# Side-chain changes in a nanobody modelled against ribosomal protein L29

A helical surface that mixes exposed hydrocarbon with charged side chains poses a double problem. A binder must cover the nonpolar parts closely, yet any charged group it takes out of water needs a new partner. The target here, 50S ribosomal protein L29 from Bacteria candidate phyla, presented such a surface. All structures and binding outcomes below were computed, and none has experimental support.

Target sequence: MFQTDEKYERKLKSLQLELMNLGSLKDKLERQLLYDKLSPGAEKLINIRLVQIRKCYIAKLYQLRDHKDGKTTD

Starting nanobody (VHH): QVQLAESGGGLVQAGGSLRLSCAASGRTFDIFAMGWFRQAPGKERDFVAGIFLRSGATYYADSVKGRFTITRDNYKNTLYLQMDSLKPEDTAVYYCKGLYLDRKTGGSIPVWGQGTLVTVSS

Backbone model:
């Protein structure tokens, strides 16, 4: 019981931290696309990174939701 | 694709006010950020103000904080820039910029309007 609660909380905090880091990086790159005068090469590189980060962010959101939903059933 | 059209520019005396509009058309539901830039004669295009549409977060260049306000209407197809306490150094062509999500690739595509001239006389 107590070890299960600690494992749940540790994974919860890990997922939340990963989402926060991915979200911060996504926001930073989106701000650069909006604010900055970028070369075509720099813009392309930022977009490649955003594609990857957006996919990871969405996947992590589902993992967090699934982890929270599983708390009450097992 | 997205098109942007600016309007509301003109001649105004120092201390006056203008409101610029930027109408978005086309696939507007994928726009996630918009902003205003300006280019004075002989200068580079500079950031003025921006807004992220989902969060509502706004950002301003230091030179316009407290004087300019970026807003959207309730249905999110038109961006506004309210410009108060105008100064001669605000004279520039003002450009609307948008960023829209390409759902096929997951990338972001910038789009610009053609610009609207604001002249502030002393």
């Amino acid at each position: 019981m107590f070890q299960t609660d600690e494992k749940y909380e540790r994974k919860l905090k890990s997922l939340q931290l990963e989402l926060m880091n991915l979200g911060s990086l996504k926001d930073k790159l989106e701000r650069q696309l909006l604010y900055d005068k970028l070369s075509p090469g720099a813009e392309k590189l930022i977009n490649i990174r955003l594609v990857q980060i957006r996919k990871c962010y969405i996947a992590k959101l589902y993992q967090l939701r699934d982890h929270k939903d599983g708390k009450t059933t097992d | 694709q997205v098109q942007l059209a600016e309007s509301g520019g003109g001649l105004v005396q120092a201390g006056g006010s203008l409101r610029l509009s930027c109408a978005a058309s086309g696939r507007t539901f994928d726009i996630f950020a918009m902003g205003w830039f300006r280019q004075a004669p002989g200068k580079e295009r500079d950031f003025v103000a921006g807004i992220f549409l989902r969060s509502g977060a706004t950002y301003y260049a230091d030179s316009v904080k407290g004087r300019f306000t970026i807003t959207r209407d309730n249905y999110k197809n038109t961006l506004y820039l309210q410009m108060d306490s105008l100064k001669p150094e605000d004279t520039a062509v003002y450009y609307c910029k948008g960023l829209y999500l390409d759902r096929k690739t997951g990338g972001s595509i910038p789009v610009w309007g053609q610009g609207t001239l604001v002249t502030v006389s002393s």

Residues are numbered sequentially along each chain, without an antibody numbering scheme. All changes were made in the binder. Each step was built on, and compared with, the working design, meaning the best one obtained up to that point.

In the starting model, the binder's CDR1 and CDR2 loops met the target around Glu30 and Arg31, and its framework met the target's Tyr35 and Lys37. CDR3 ran from the target's Leu33 and Leu34 across to Glu43, Asn47 and Arg54.

## The surface around the target's Glu30 and Leu34

The first step was F52W+K97R+L99F. The binder's Phe52 had rested on the target's Glu30, Arg31 and Leu34, while its Lys97 and Leu99 engaged the target's Leu33 and Leu34, the lysine through hydrogen bonds to their backbone. The variant's predicted grip was looser than before, and no reliable pose emerged. Three larger side chains may have crowded this patch, but their effects could not be separated.

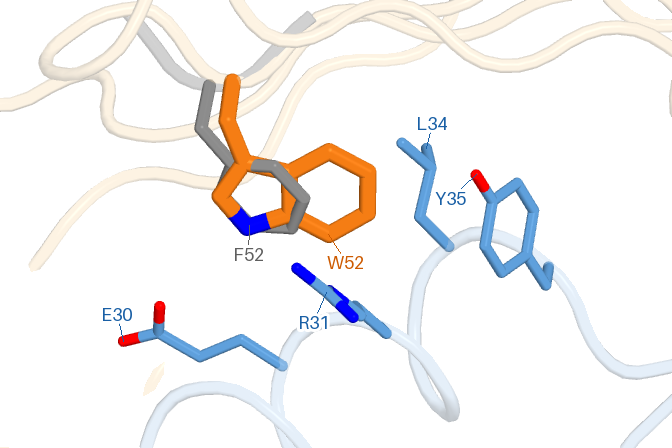
F52W beside the target's Glu30, Arg31, Leu34 and Tyr35, with the old side chain in gray, the new one in orange and target residues in blue. Only one of the repeated predictions is pictured each time, with dashes for its possible hydrogen bonds; the text goes by what most predictions agree on, which may be fewer bonds.

Next came G35N+L101V+S108W. The binder's Gly35 had grazed the target's Leu34, and its Leu101 lay against the target's Arg54. Its Ser108 hydrogen-bonded to that arginine and, through its backbone, to the target's Asn47. The computed change in binding was a large decrease, with the placement uncertain. Tryptophan cannot reproduce a small hydroxyl's bonding, though either of the other changes could have contributed.

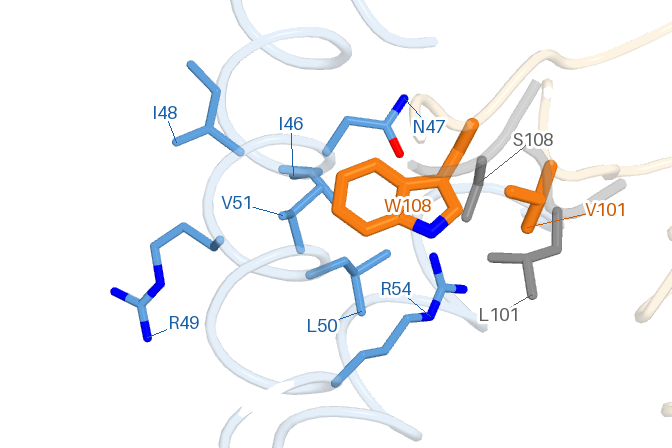
S108W and L101V near the target's Asn47, Leu50, Val51 and Arg54, with the variant laid onto the earlier design's pose.

F32L replaced the CDR1 ring that lay against the target's Glu30. For binding, it was predicted to be detrimental. The leucine only brushed the target's Glu30 and Arg54, although the binder's Leu99 and Ser108 picked up contacts with Glu30. A flat ring probably covered the glutamate better than a shorter, branched chain.

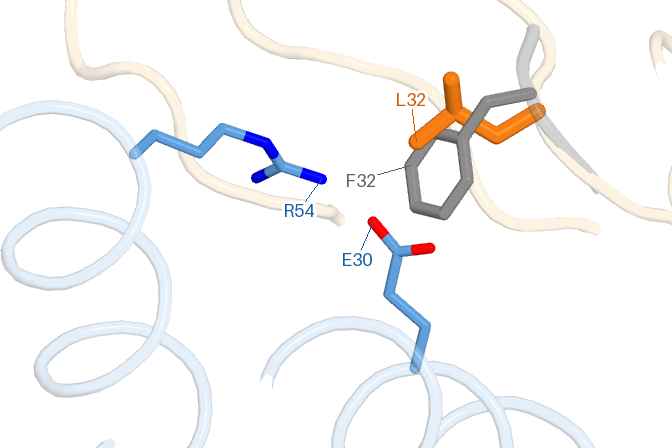
F32L with the target's Glu30 and Arg54.

## CDR3 and the neighbouring loops

G107L added a side chain where the binder's glycine had made only glancing contact with the target's Asn47, Val51 and Arg54. The model suggested that it enhanced recognition of the target. Leu107 settled against the target's Asn47, plausibly filling vacant space and limiting the loop's flexibility. This variant became the working design.

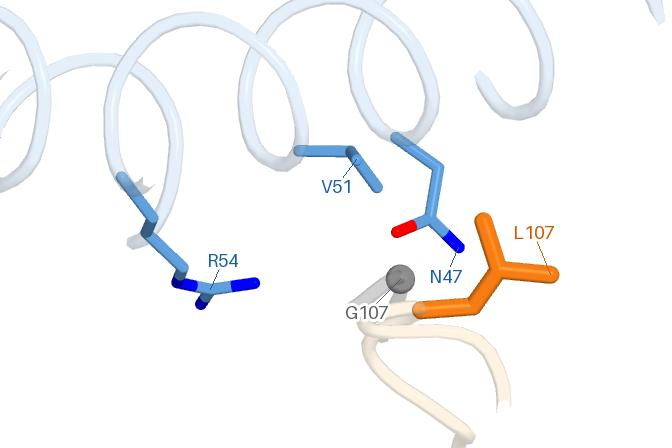
G107L with the target's Asn47, Val51 and Arg54.

F32K put an amine on a flexible chain in place of the ring beside the target's Glu30. The interface was predicted to bind far worse, and the complex could not be modelled with confidence. Opposite charge alone was apparently no substitute for the ring's broad surface.

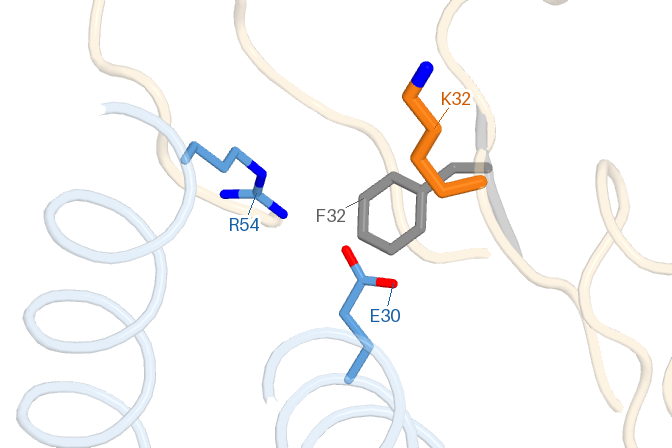
F32K with the target's Glu30 and Arg54.

R54Y+Y59I+S108Y altered two loops. The binder's own Arg54 had formed a salt bridge with the target's Glu30 while lying near the like charge of the target's Lys26. The binder's Tyr59 leaned on the target's Arg31, and its Ser108 bonded to the target's Asn47 and Arg54. The predicted hold was much looser, with no dependable pose. Losing a charge pair, an aromatic contact or the serine hydroxyl could each have mattered.

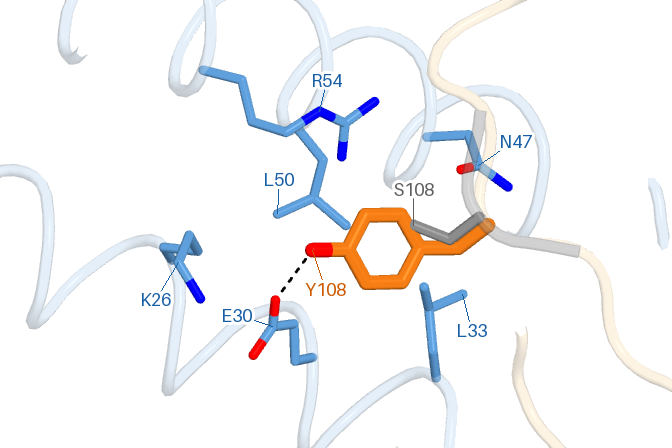
S108Y among the target's Lys26, Glu30, Leu33, Asn47, Leu50 and Arg54.

L107Q exchanged the leucine resting on the target's Asn47 for an amide of similar size. Computed binding decreased. The glutamine still lay against Asn47, so the contacts did not explain the difference. Perhaps a polar group cost more to remove from water and found no hydrogen bond in return.

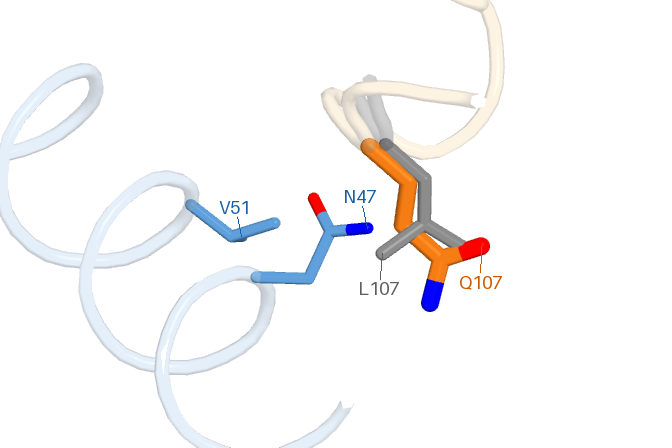
L107Q with the target's Asn47 and Val51.

T105K lengthened a CDR3 residue that had scarcely reached the target's Val51. It was predicted to be detrimental to binding. The lysine made the same marginal contact, which left the cause unclear, although added positive charge might be unwelcome near this basic stretch of the target.

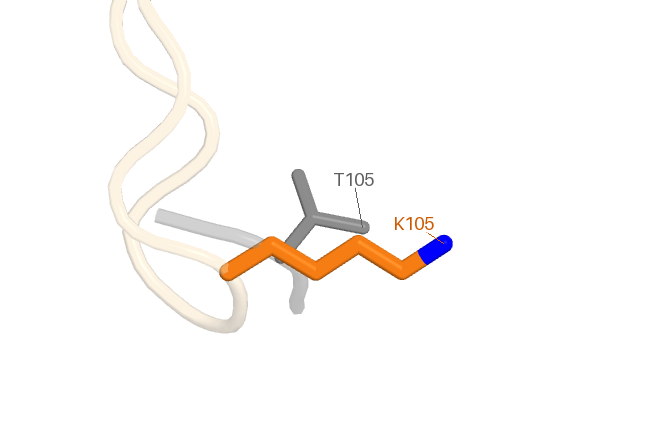
T105K, with no target residue close enough to be drawn.

G35D+K97R+L107V changed the binder's glycine near the target's Leu34, the lysine bonded to the backbone of the target's Leu33 and Leu34, and the leucine on the target's Asn47. The model suggested that this severely hindered recognition, and it gave no trustworthy pose. A carboxylate beside a leucine would be costly to bury, and arginine presents its donors differently from lysine, but neither explanation was tested alone.

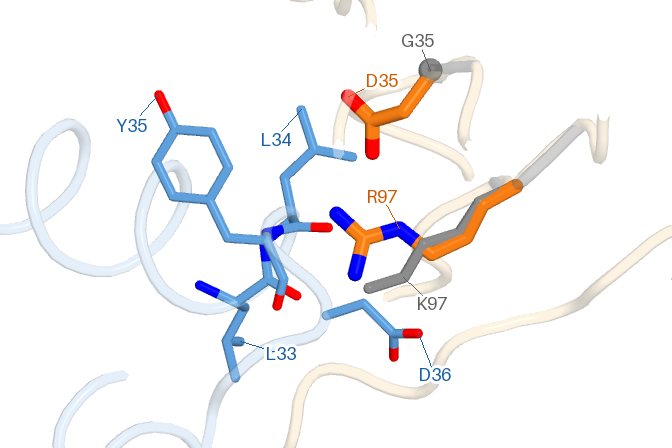
K97R and G35D near the target's Leu33, Leu34, Tyr35 and Asp36, with the variant laid onto the earlier design's pose.

G106L replaced a CDR3 glycine whose backbone hydrogen-bonded to the target's Arg54. The interface was predicted to bind better. Leu106 kept that bond and spread over the target's Val51, Arg54 and Lys55. Arginine and lysine have hydrocarbon stems, so the leucine probably gained nonpolar contact while leaving their charged tips in water. The change joined G107L in the working design.

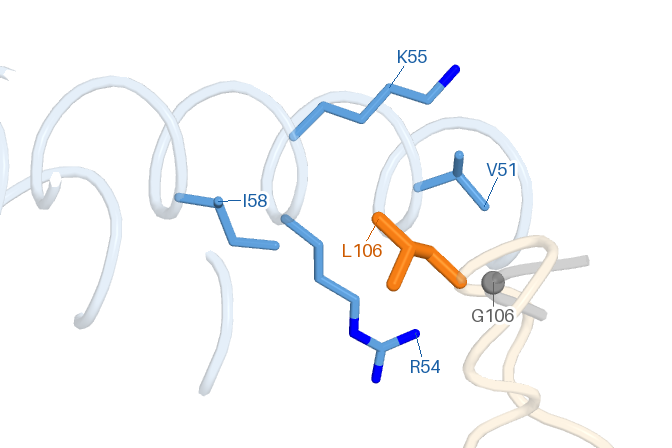
G106L with the target's Val51, Arg54, Lys55 and Ile58.

F52W+L106I+S108R altered that leucine, along with the ring on the target's Glu30, Arg31 and Leu34 and the serine bonded to the target's Asn47 and Arg54. The modelled grip was far looser. The binder's Trp52 kept the same partners, and its Arg108 formed a salt bridge with the target's Glu30 and reached Leu33 and Leu50. However, both the 106 and 108 hydrogen bonds to the target's Arg54 disappeared, as did packing by the binder's Leu101 and Leu107 and a framework salt bridge to the target's Lys37. The new charge pair seemingly could not offset a disturbed CDR3.

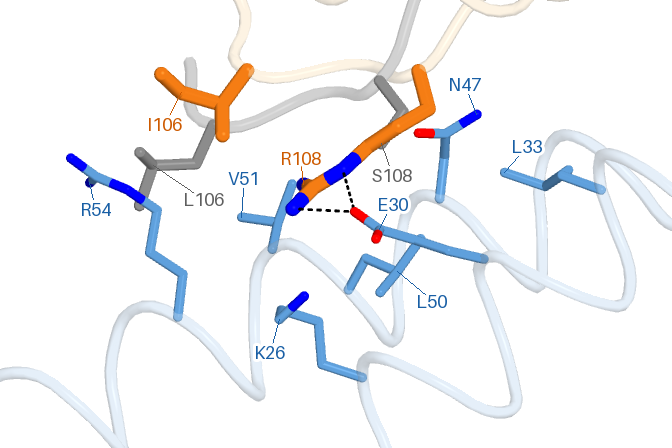
S108R and L106I near the target's Glu30, Leu33, Asn47, Leu50, Val51 and Arg54.

F52L+T105R+P110F combined a change to the same CDR2 ring with two at binder residues that had only skimmed the target's Val51 and Glu43, respectively. The predicted effect on binding was a decrease. Leu52 retained only the target's Arg31, Arg105 remained peripheral, and Phe110 met the target's Leu33 and Glu43. The binder's Leu106 also lost the target's Val51, and its Leu107 lost Asn47. These losses may have outweighed the new ring's contribution.

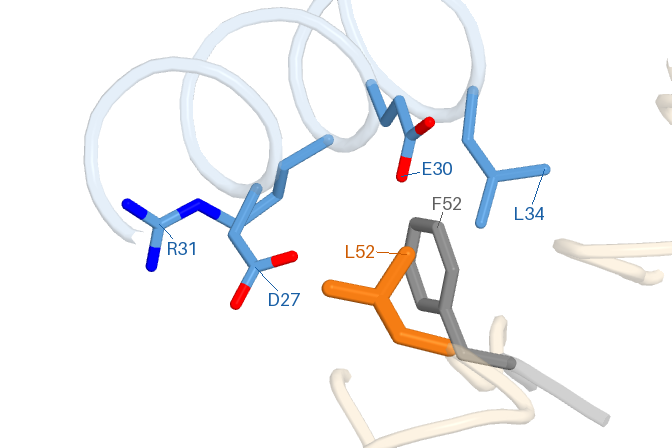
F52L with the target's Asp27, Glu30, Arg31 and Leu34.

S108Q changed only the serine that bonded to the target's Asn47 and Arg54. It was predicted to be strongly detrimental, and the pose became uncertain. Glutamine can also form hydrogen bonds, so polarity alone seemed insufficient. A need for a short side chain would fit this result and the earlier combinations carrying tryptophan, tyrosine or arginine here.

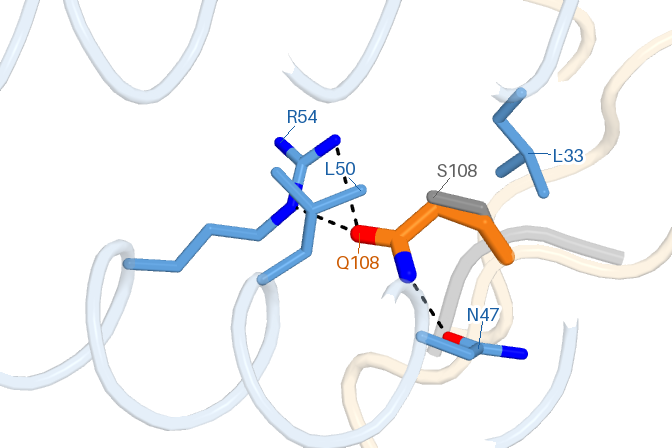
S108Q with the target's Leu33, Asn47, Leu50 and Arg54.

## CDR1, CDR2 and the target's acidic residues

G35P placed a small ring where the binder's glycine had just reached the target's Leu34. The model suggested essentially no effect on recognition. The binder's Pro35 and Tyr59 gained contact with Leu34, but its Leu99 lost that contact and its Lys97 lost the bond to the target's Leu33 backbone. Gains and losses apparently cancelled, and the glycine was kept.

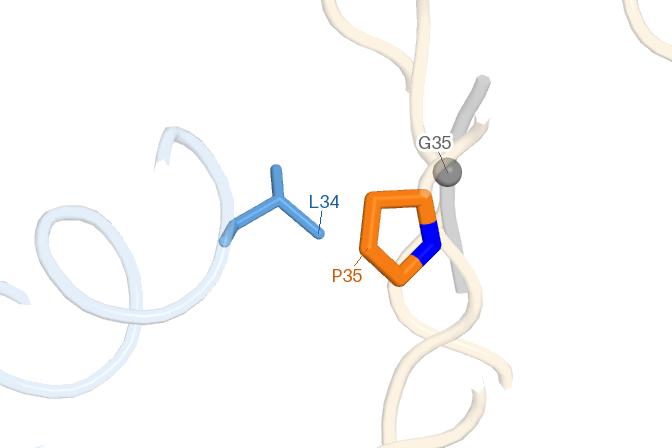
G35P with the target's Leu34.

In F52Y+T58I+P110K, the binder's Phe52 had covered the target's Glu30, Arg31 and Leu34, its Thr58 had no stable partner, and its Pro110 hardly met the target's Glu43. The resulting interface was predicted to bind better. Tyr52 hydrogen-bonded to the target's Asp27 and Glu30 and lay against both and Arg31, though no longer Leu34. Lys110 formed a salt bridge with the target's Glu43, the binder's Arg54 paired with the target's Glu30, and Ile58 made no lasting contact. Supplying donors to these carboxylates was a plausible cause, but no single change could be credited. All three entered the working design.

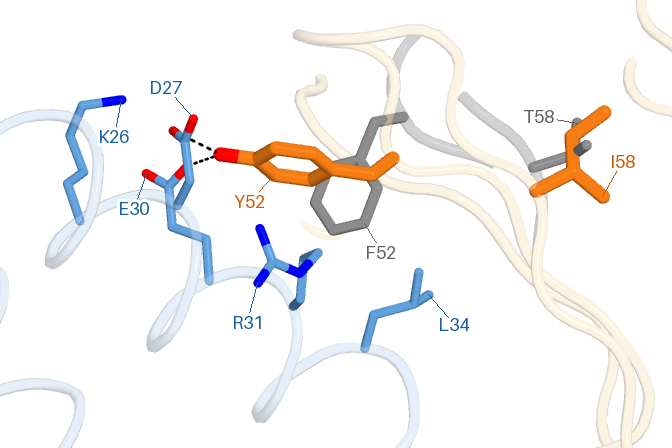
F52Y and T58I with the target's Lys26, Asp27, Glu30, Arg31 and Leu34.

R54Y+Y59L+K110H replaced the binder residues that formed salt bridges with the target's Glu30 and Glu43, together with the tyrosine that hydrogen-bonded to the target's Arg31 and touched Tyr35. The predicted grip loosened. The binder's Tyr54 only grazed the target's Lys26 and Glu30, Leu59 kept just the target's Tyr35, and His110 touched the target's Leu33 and hydrogen-bonded to Glu43. Removing the arginine's proximity to like charges apparently did not repay the lost polar interactions.

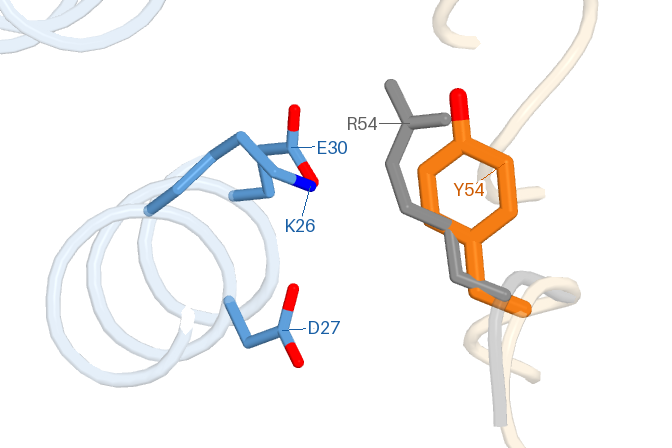
R54Y with the target's Lys26, Asp27 and Glu30.

A33P changed the CDR1 alanine nestled against the target's Leu34. Computed binding fell sharply. The proline still met Leu34, and new contacts appeared with the target's Leu34 and Tyr35, but the binder's Phe32 and Arg54 no longer packed against the target's Glu30. Proline restricts the backbone and lacks an amide hydrogen, so it may have displaced the loop.

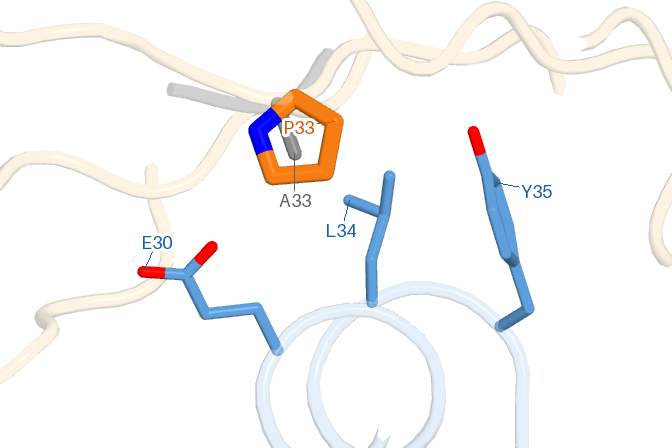
A33P with the target's Glu30, Leu34 and Tyr35.

A33V+Y52D+L107T changed that alanine, the tyrosine bonded to the target's Asp27 and Glu30, and a leucine that now rested on the target's Val51. The combination was predicted to be highly detrimental. Val33 and Thr107 kept their partners, but Asp52 had no stable contact. Binder lysines paired with the target's Asp36, while the framework salt bridge to the target's Lys37 and the hydrogen bond to its Arg31 were lost. Repulsion between Asp52 and the target's carboxylates may have shifted the binder, although it was not isolated.

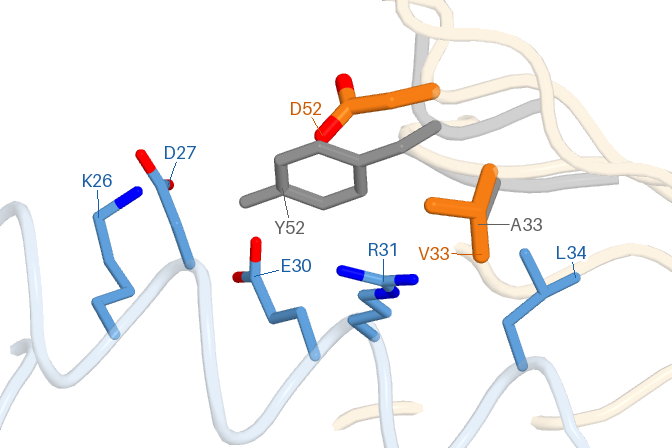
Y52D and A33V with the target's Lys26, Asp27, Glu30, Arg31 and Leu34.

F32Y added a hydroxyl to the ring on the target's Glu30. The model suggested that recognition was about unchanged. The tyrosine kept that contact, while the binder's Ser108 lost a hydrogen bond to the target's Asn47. Taken with the leucine and lysine variants, this implied that the ring was the useful feature. Phenylalanine was retained.

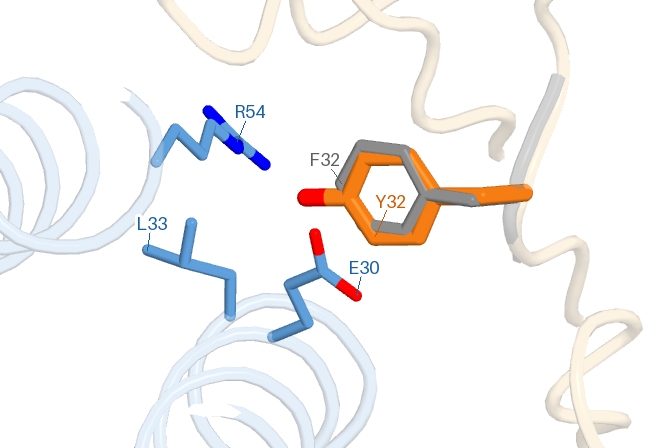
F32Y with the target's Glu30, Leu33 and Arg54.

## The assembled interface

The best design carried F52Y+T58I+G106L+G107L+P110K. It was predicted to bind far better than the starting nanobody, and its interface was modelled with confidence.

Final sequence: QVQLAESGGGLVQAGGSLRLSCAASGRTFDIFAMGWFRQAPGKERDFVAGIYLRSGAIYYADSVKGRFTITRDNYKNTLYLQMDSLKPEDTAVYYCKGLYLDRKTLLSIKVWGQGTLVTVSS

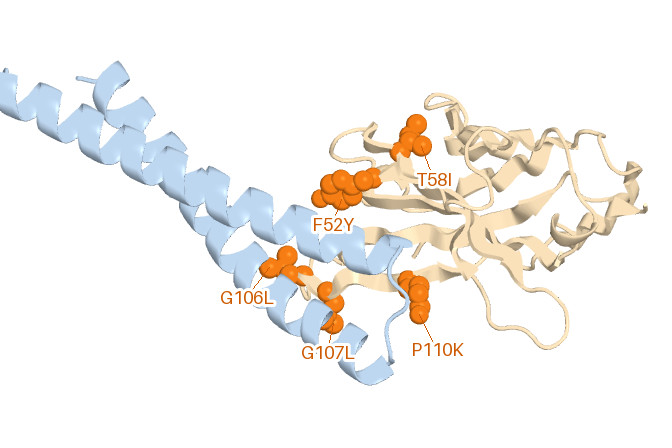
The whole final complex, with the target in pale blue, the binder in pale orange and the side chains that differ from the start as orange spheres.

Along the target's Asn47 to Ile58 stretch, the predictions favored leucines at binder positions 106 and 107, each supported by a single change. In the final model, Leu106 covered the target's Val51, Ile58, Arg54 and Lys55, and Leu107 rested on Val51. Beside them, the predictions favored a small serine at 108, bonded to the target's Asn47 and Arg54.

Around the target's Asp27, Glu30 and Arg31, they favored an aromatic ring at binder position 32. They also favored Tyr52, Arg54 and Tyr59 there, with Lys110 opposite the target's Glu43, although these were tested only in combinations. The target's Leu33 and Leu34 were held by the binder's Ala33, Leu99 and backbone-bonding Lys97. Framework Phe47 and Glu44, which were never varied, met the target's Tyr35 and Lys37. Ile58 of the binder had no evident role.

The predictions disfavored leucine or lysine at binder position 32, proline at 33, lysine at 105, glutamine at 107 and longer side chains at 108. Less directly, they disfavored an acid at 52. Overall, they favored nonpolar cover and well-placed donors that left the existing hydrogen bonds to the target's Arg54 intact.